Redesigning a minibinder against ureidoglycolate lyase

The target, ureidoglycolate lyase: MNTLRIERLTRDAFAPFGDVIELDGARHYPINEGTTERYHDLAKVDVGTQGGRPLINVFRAQPRAWPIEIAMMERHPLGSQAFVPLSDAPYLIVVAPAGDLDPTGLRAFSTRGWQGVNYARGVWHHPLLALERVSDFLVVDRGGEGPNCDELALPQTWRLERESFETADV

The starting binder: MLIRIETEEDYQRARRERNEVMRERALVRQRLDEGDDAAEMLRELAALRALLKAYSRAMYEYRQREARRQ

Structure prediction before any mutation:
């Protein structure tokens, strides 16, 4: 049985895979005569390779039923991919380090509040795993020439269990 | 298609073949995104995914056999 423990999403835990997009802990300061707080530089968007340009997309994800099965991973070798939730519904993140896909390196995270992520170039990740309700995400990724979505099947299926999710927030 | 991996040479050949299939699939995905025939592209994506699964399983099983031998 291949079960992944779900960890709480934090910048430190996610650092090998990319950025966590959140206000807590970010550098911030007032602008516009104090009427606006700027939270600065939350993610390293990397989309310029081979003449690429940034795209702004919306992904609308259907909620997944427990237990959640993980059978494949994808990566974007030509750019980063940022996901900013447009709601506070929780979602799950499954990642592995860039390079050859090694299933022993799989990590799973749960979000809280409005946490987004930016996957660094070439990091393996699972497509969106929304929980509870239909959830929309602002997505910033690369437009341009060249194949930019590699997919590999995992050799076995990994499972995410509701119990693990329910305990990850402690 | 049957994928036999009995030696390290077989494993490295299978890894290269799998990487070629992965690249082929990424190109089909790009054609789908660019507006090519969706039904045909989706069929091809599914066929290439099945082949990638076969490689992933065969490569994993070989490494498991090697780990037991050590």
């Amino acid at each position: 049985m291949n079960t992944l423990r779900i960890e709480r999403l934090t910048r430190d835990a996610f650092a090998p895979f990319g950025d966590v997009i959140e206000l807590d802990g970010a550098r911030h300061y007032p602008i516009n005569e104090g009427t606006t707080e700027r939270y600065h530089d939350l993610a390293k968007v990397d989309v310029g390779t081979q003449g690429g340009r940034p795209l702004i997309n919306v992904f609308r994800a259907q909620p997944r039923a427990w237990p959640i099965e993980i059978a494949m991973m994808e990566r974007h070798p030509l750019g980063s991919q940022a996901f900013v939730p447009l709601s506070d519904a929780p979602y799950l993140i499954v990642v592995a380090p860039a390079g050859d896909l090694d299933p022993t390196g799989l990590r799973a995270f749960s979000t809280r509040g409005w946490q987004g992520v930016n996957y660094a170039r070439g990091v393996w990740h699972h497509p969106l795993l929304a929980l509870e309700r239909v959830s929309d995400f602002l997505v910033v990724d690369r437009g341009g020439e060249g194949p930019n979505c590699d997919e590999l099947a995992l050799p076995q299926t990994w499972r995410l269990e509701r119990e693990s999710f329910e305990t990850a927030d402690v | 298609m049957l994928i036999r991996i009995e030696t390290e040479e077989d494993y490295q050949r299978a890894r290269r073949e799998r990487n070629e299939v992965m690249r082929e699939r990424a190109l089909v995905r790009q054609r789908l995104d660019e507006g090519d025939d969706a039904a045909e592209m989706l069929r091809e994506l599914a066929a290439l995914r099945a082949l990638l699964k076969a490689y992933s399983r065969a490569m994993y099983e070989y490494r498991q056999r090697e780990a037991r031998r050590q």

All structures and outcomes here are computed predictions, not measurements.

Step 1. What happens when the binder's arginine 23 goes to isoleucine and arginine 29 to leucine? Result: predicted binding is much weaker, and the starting design remains the incumbent. In helix 1, Arg29 rests against target Cys149, while Arg23 has no lasting target contact. The variant cannot be placed reliably. Losing the Arg29 contact is a plausible cause, but the two replacements are not separated.

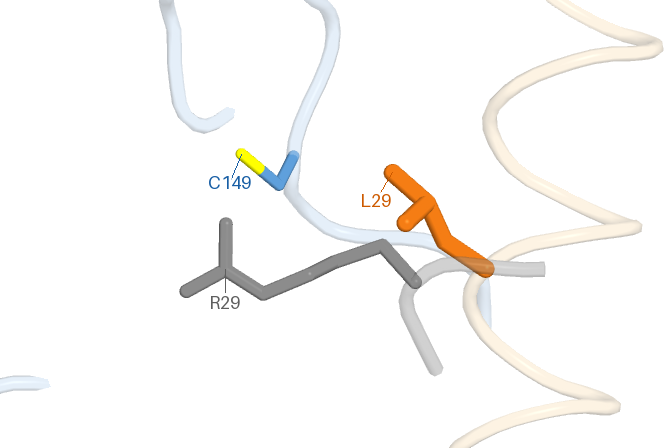
Arginine 29 to leucine near target Cys149, with the old side chain gray, the new one orange and target residues blue. The close-ups each come from a single predicted structure, whose polar contacts are dashed; the description keeps to bonds found in a majority of the models.

Step 2. How does changing methionine 22 to lysine affect the binder? Result: this is predicted to weaken binding greatly. Met22, in helix 1, lies across Asp150, Glu151 and Leu152 of a target strand. With lysine, no dependable binding arrangement emerges. Despite the nearby acids, the site seems to favor methionine's flexible, nonpolar packing over a positive charge.

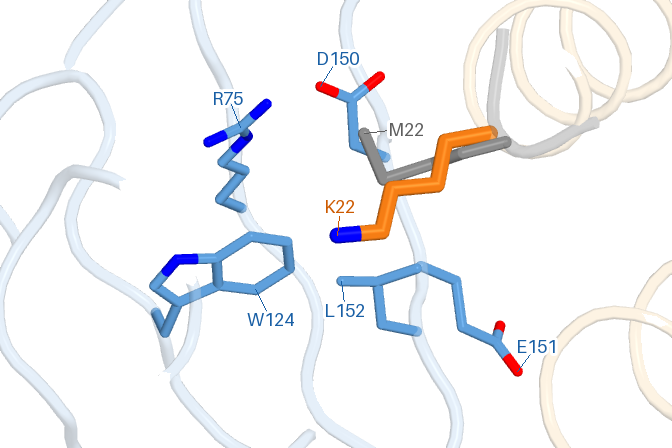
Methionine 22 to lysine, overlaid on the earlier pose beside target Asp150, Glu151 and Leu152.

Step 3. What follows from changing arginine 18 to leucine and arginine 49 to asparagine? Result: the modelled interface deteriorates sharply. Binder Arg18, in helix 1, touches target Leu152, and Arg49, in helix 2, forms a salt bridge with target Glu151. Short, neutral asparagine cannot supply that charge pair, though either replacement could explain why the variant has no clear position on the target.

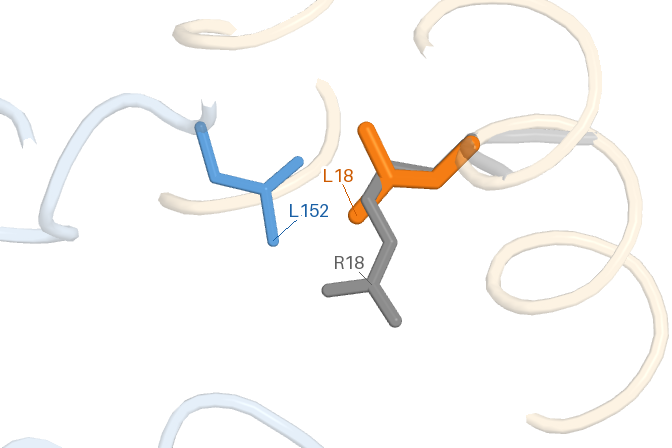
Arginine 18 to leucine, overlaid on the earlier pose beside target Leu152.

Step 4. What about arginine 18 to lysine with tyrosine 60 to phenylalanine? Result: the pair is computed to be strongly unfavorable. Binder Tyr60, in helix 2, lies against target Pro155 and Gln156 and hydrogen-bonds to the latter. Phenylalanine lacks the hydroxyl, while lysine offers target Leu152 a different shape. Keeping the ring and the charge is not enough to preserve a trustworthy pose.

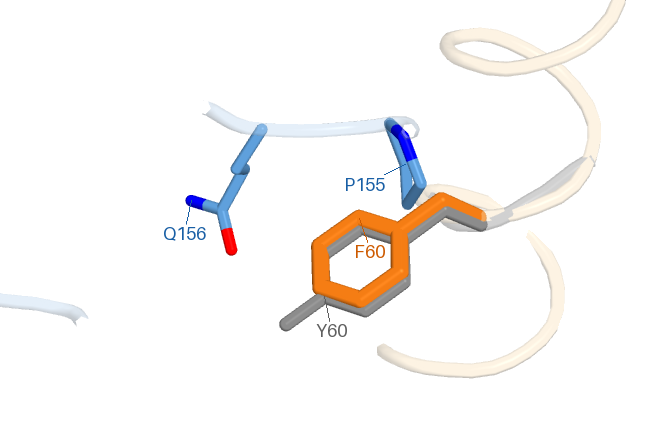
Tyrosine 60 to phenylalanine, overlaid on the earlier pose beside target Pro155 and Gln156.

Step 5. How does the binder fare with methionine 22 to glutamine, leucine 52 to arginine and arginine 57 to aspartate? Result: predicted binding is far weaker. Met22 sits on the target strand, while in helix 2 Leu52 only brushes that strand and Arg57 grazes target Pro155. Making two nonpolar positions polar may be costly, but the new placement is too uncertain to tell.

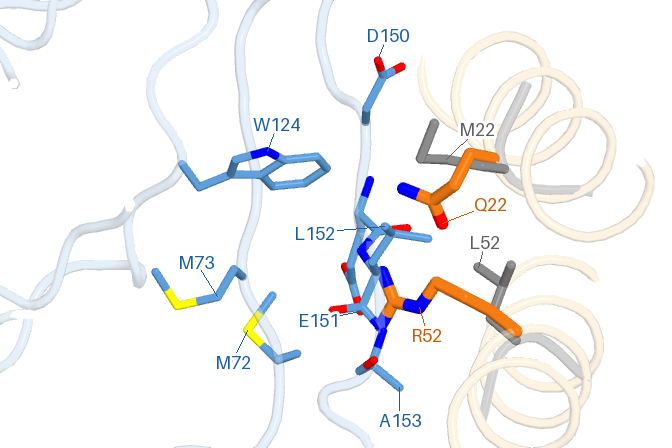
Methionine 22 to glutamine and leucine 52 to arginine, overlaid on the earlier pose near target Asp150 through Ala153.

Step 6. What does arginine 18 to leucine do alone? Result: it is predicted to destabilize the complex severely. The binder no longer settles convincingly on the target, so this replacement could suffice to explain step 3. Although target Leu152 is nonpolar, the site may need arginine's reach or its flat guanidinium group.

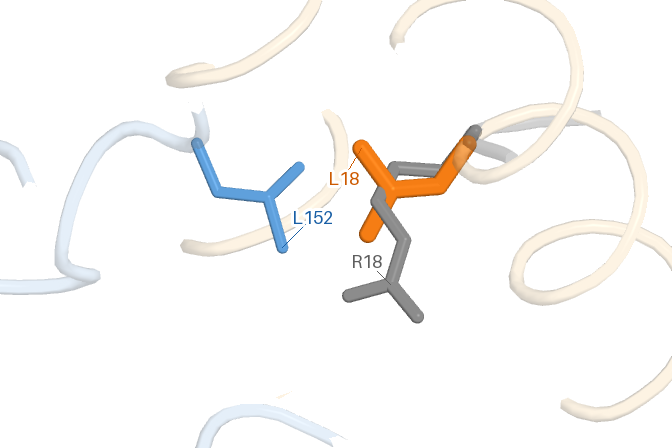
Arginine 18 to leucine next to target Leu152, superimposed on the earlier pose.

Step 7. What comes of alanine 26 to leucine, glutamine 30 to leucine and tyrosine 60 to tryptophan? Result: the modelled interface deteriorates greatly. Binder Ala26 and Gln30 skim the target loop around Pro147, and Tyr60 meets target Pro155 and Gln156. Added bulk could disturb the fit, but without a reliable structure no single replacement can be blamed.

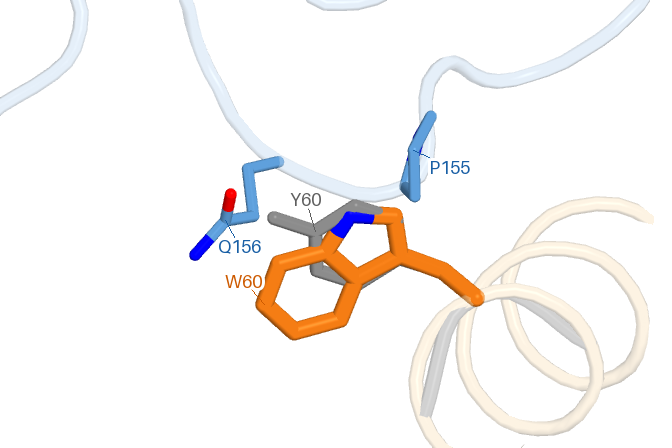
Tyrosine 60 to tryptophan, overlaid on the earlier pose beside target Pro155 and Gln156.

Step 8. What if arginine 23 goes to methionine and serine 56 to glutamine? Result: this is computed to be highly unfavorable. Binder Arg23 has no regular partner, whereas Ser56, in helix 2, hydrogen-bonds to the backbone of target Ala153. Glutamine may be too long for so close an approach, though the variant's own contacts are unresolved.

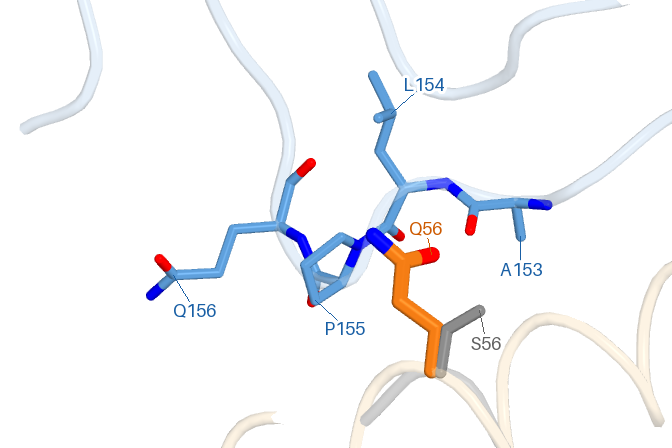
Serine 56 to glutamine, overlaid on the earlier pose near target Ala153 through Gln156.

Step 9. What does tyrosine 60 to tryptophan do alone? Result: predicted binding is stronger, and this variant becomes the incumbent. Trp60 gives up the hydrogen bond to target Gln156 but keeps Pro155 and reaches Pro103, Thr104 and Trp158. Its larger ring probably covers this patch better. Binder Arg15 also gains contact with target Asp100, and binder Leu52 with target Leu152. The loss in step 7 thus appears to involve one or both new leucines.

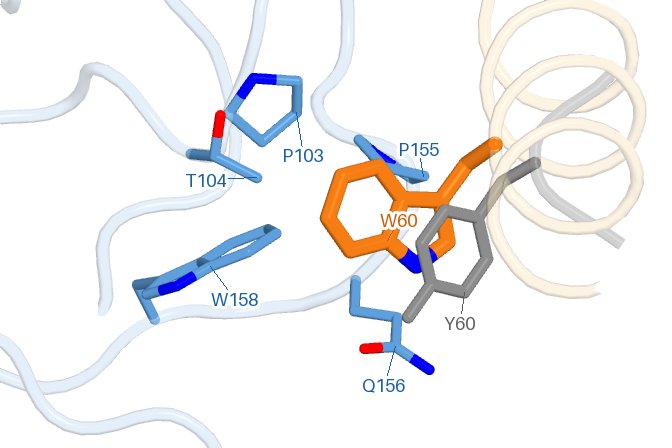
Tyrosine 60 to tryptophan among target Pro103, Thr104, Pro155, Gln156 and Trp158.

Step 10. How do glutamine 30 to tyrosine and serine 56 to alanine fare together? Result: the modelled interface improves, and both are carried forward. Where Gln30 touched target Gly146, Tyr30 spans Glu145, Gly146 and Pro147, a loop whose glycine and proline plausibly suit a flat ring. Ala56 exchanges the hydrogen bond to target Ala153 for simple packing. The recent Arg15 and Leu52 contacts fade, as does Trp60's contact with target Pro103. Neither replacement can take sole credit.

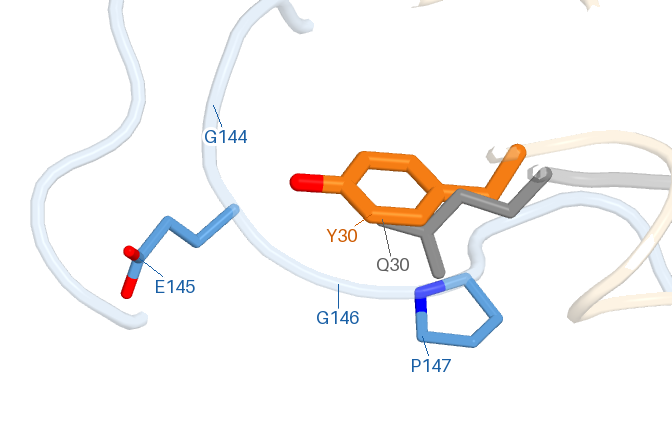
Glutamine 30 to tyrosine beside target Gly144 through Pro147.

Step 11. What follows from arginine 25 to lysine, alanine 26 to methionine and arginine 49 to proline? Result: the set is predicted to weaken binding drastically. Both binder arginines form salt bridges with target Glu151 in the incumbent, and the variant finds no credible pose. Proline probably disrupts helix 2, and methionine may crowd the target near Pro147.

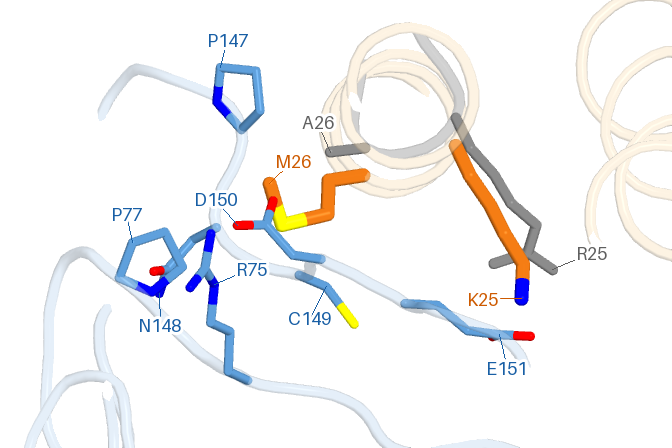
Alanine 26 to methionine and arginine 25 to lysine, overlaid on the earlier pose near target Pro147 through Glu151.

Step 12. What about arginine 49 to lysine, leucine 52 to isoleucine and alanine 56 to threonine? Result: predicted binding is much weaker. Yet Lys49 keeps the salt bridge to target Glu151, Ile52 meets target Leu152, and Thr56 hydrogen-bonds to the target's Ala153 backbone while touching Leu154 and Pro155. Binder Arg25 adds contacts too. These interactions do not explain the loss.

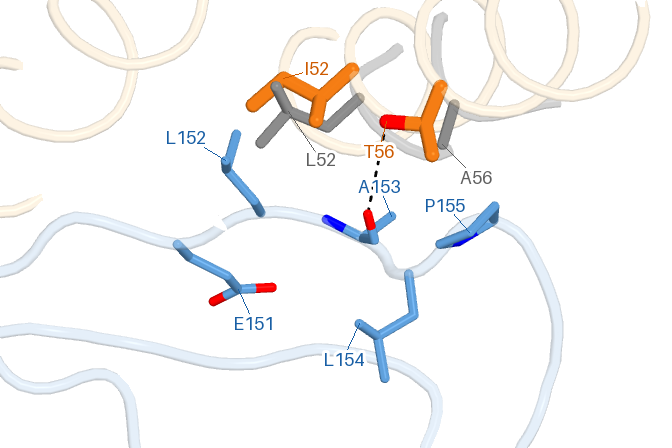
Alanine 56 to threonine and leucine 52 to isoleucine along target Glu151 through Pro155.

Step 13. What happens with glutamate 9 to alanine, arginine 25 to asparagine and leucine 27 to glutamine? Result: together they are predicted to stabilize the complex, giving a new incumbent. Position 9 still has no steady partner, and Gln27 keeps leucine's contact with target Pro147. Asn25 surrenders the salt bridge to target Glu151, but binder Arg29 now pairs with both Glu74 and Glu151 of the target, and binder Arg49 adds packing against Glu151. Removing one arginine may make room for another, although that replacement is not tested alone.

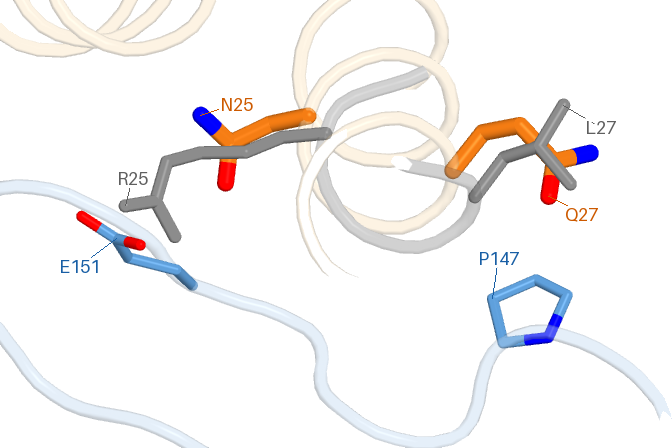
Leucine 27 to glutamine and arginine 25 to asparagine beside target Pro147 and Glu151.

Step 14. How does the binder respond to arginine 15 to tyrosine, methionine 22 to glutamine and arginine 29 to tryptophan? Result: the modelled interface deteriorates sharply. Tyr15 loses arginine's salt bridge to target Asp100. Trp29 touches target Cys149 and hydrogen-bonds to Glu151, but the bridges to Glu74 and Glu151 are gone. Gln22 adds a hydrogen bond to target Asp150, while binder Ala56 and Arg57 leave target Pro155. The new hydrogen bonds apparently cannot offset the lost charge pairs and packing.

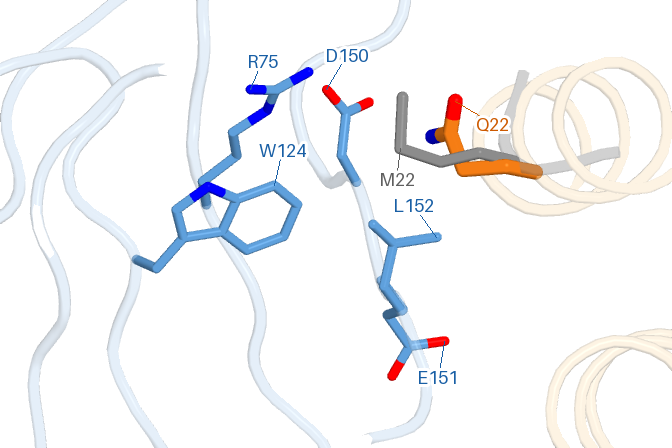
Methionine 22 to glutamine near target Asp150, Glu151 and Leu152.

Step 15. What if methionine 22 goes to leucine and leucine 52 to glutamine? Result: the pair is computed to be unfavorable. Leu22 retains contact with target Asp150 and Leu152, and Gln52 hydrogen-bonds to the target backbone at Glu151 and Ala153. Binder Ala56, however, loses its contact with Ala153. That shift or leucine's branched shape may matter, but the cause is unclear.

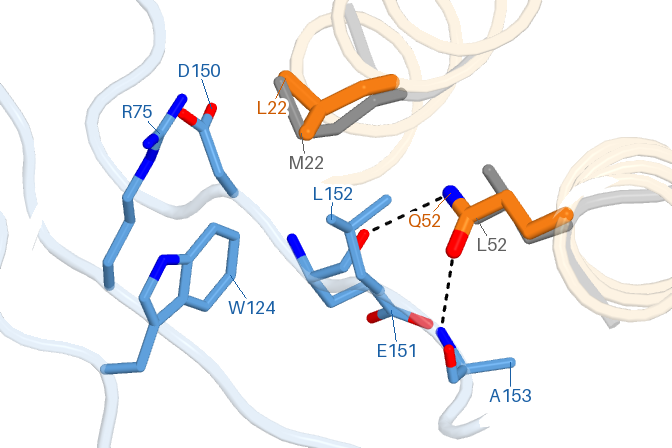
Methionine 22 to leucine and leucine 52 to glutamine along target Asp150 through Ala153.

Step 16. What comes of asparagine 25 to aspartate with alanine 56 to leucine? Result: predicted binding is far weaker. Asp25, like asparagine, only grazes target Glu151, but brings a like charge near it. Leu56 meets target Leu152 instead of Ala153 and Pro155. Binder Arg18 moves from target Leu152 to Asp100, and binder Arg29 loses target Glu74. Bulk, repulsion or both may be shifting the helices.

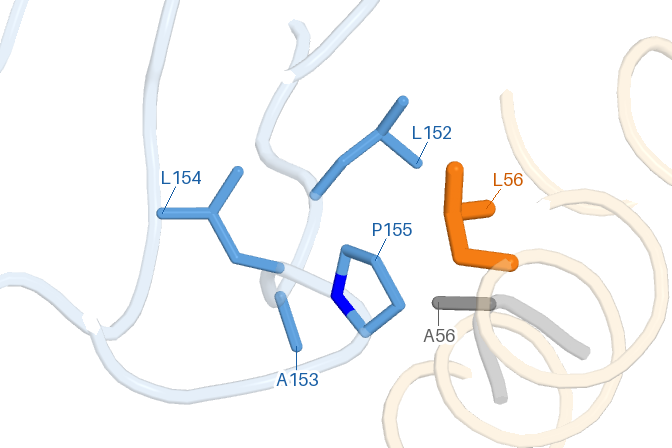
Alanine 56 to leucine beside target Leu152 through Pro155.

The best design is the incumbent from step 13, with predicted binding much stronger than at the start. It carries Ala9, Asn25, Gln27, Tyr30, Ala56 and Trp60.

Its sequence: MLIRIETEADYQRARRERNEVMRENAQVRYRLDEGDDAAEMLRELAALRALLKAYARAMWEYRQREARRQ

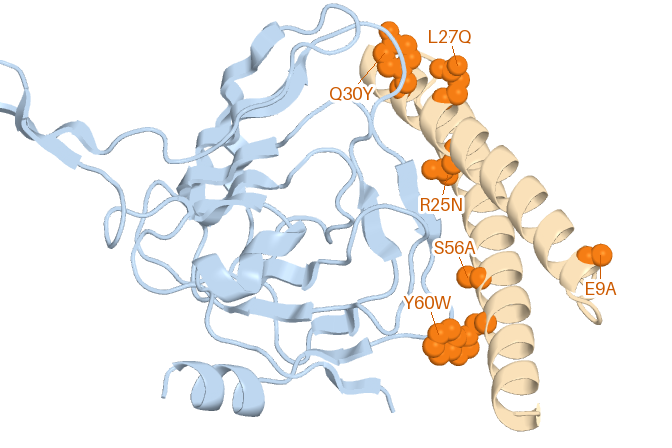
The final complex, with the target pale blue, the binder pale orange and side chains that differ from the start as orange spheres.

The predictions favor a binder that covers the target's strand from Asp150 to Ala153 and sets an aromatic ring on the loops at either end. Tryptophan at binder position 60, against target Pro103, Thr104 and Pro155, is the only gain shown in isolation. Tyrosine at 30 covers target Glu145 through Pro147 and, in the final model, hydrogen-bonds to the Gly146 backbone. Along the strand, the models prefer methionine at 22 and arginine at 18 against target Leu152, and a small side chain at 56 against target Ala153. Binder arginines supply the charge pairs: 15 with target Asp100, 29 with Glu74 and Glu151, and 49 with Glu151.

The predictions most directly disfavor lysine at binder position 22 and leucine at 18. Combined replacements argue more tentatively against bulk at 26 or 56, an acid at 25, and giving up the arginines at 15, 29 or 49. Extra hydrogen bonds alone do not ensure stronger predicted binding.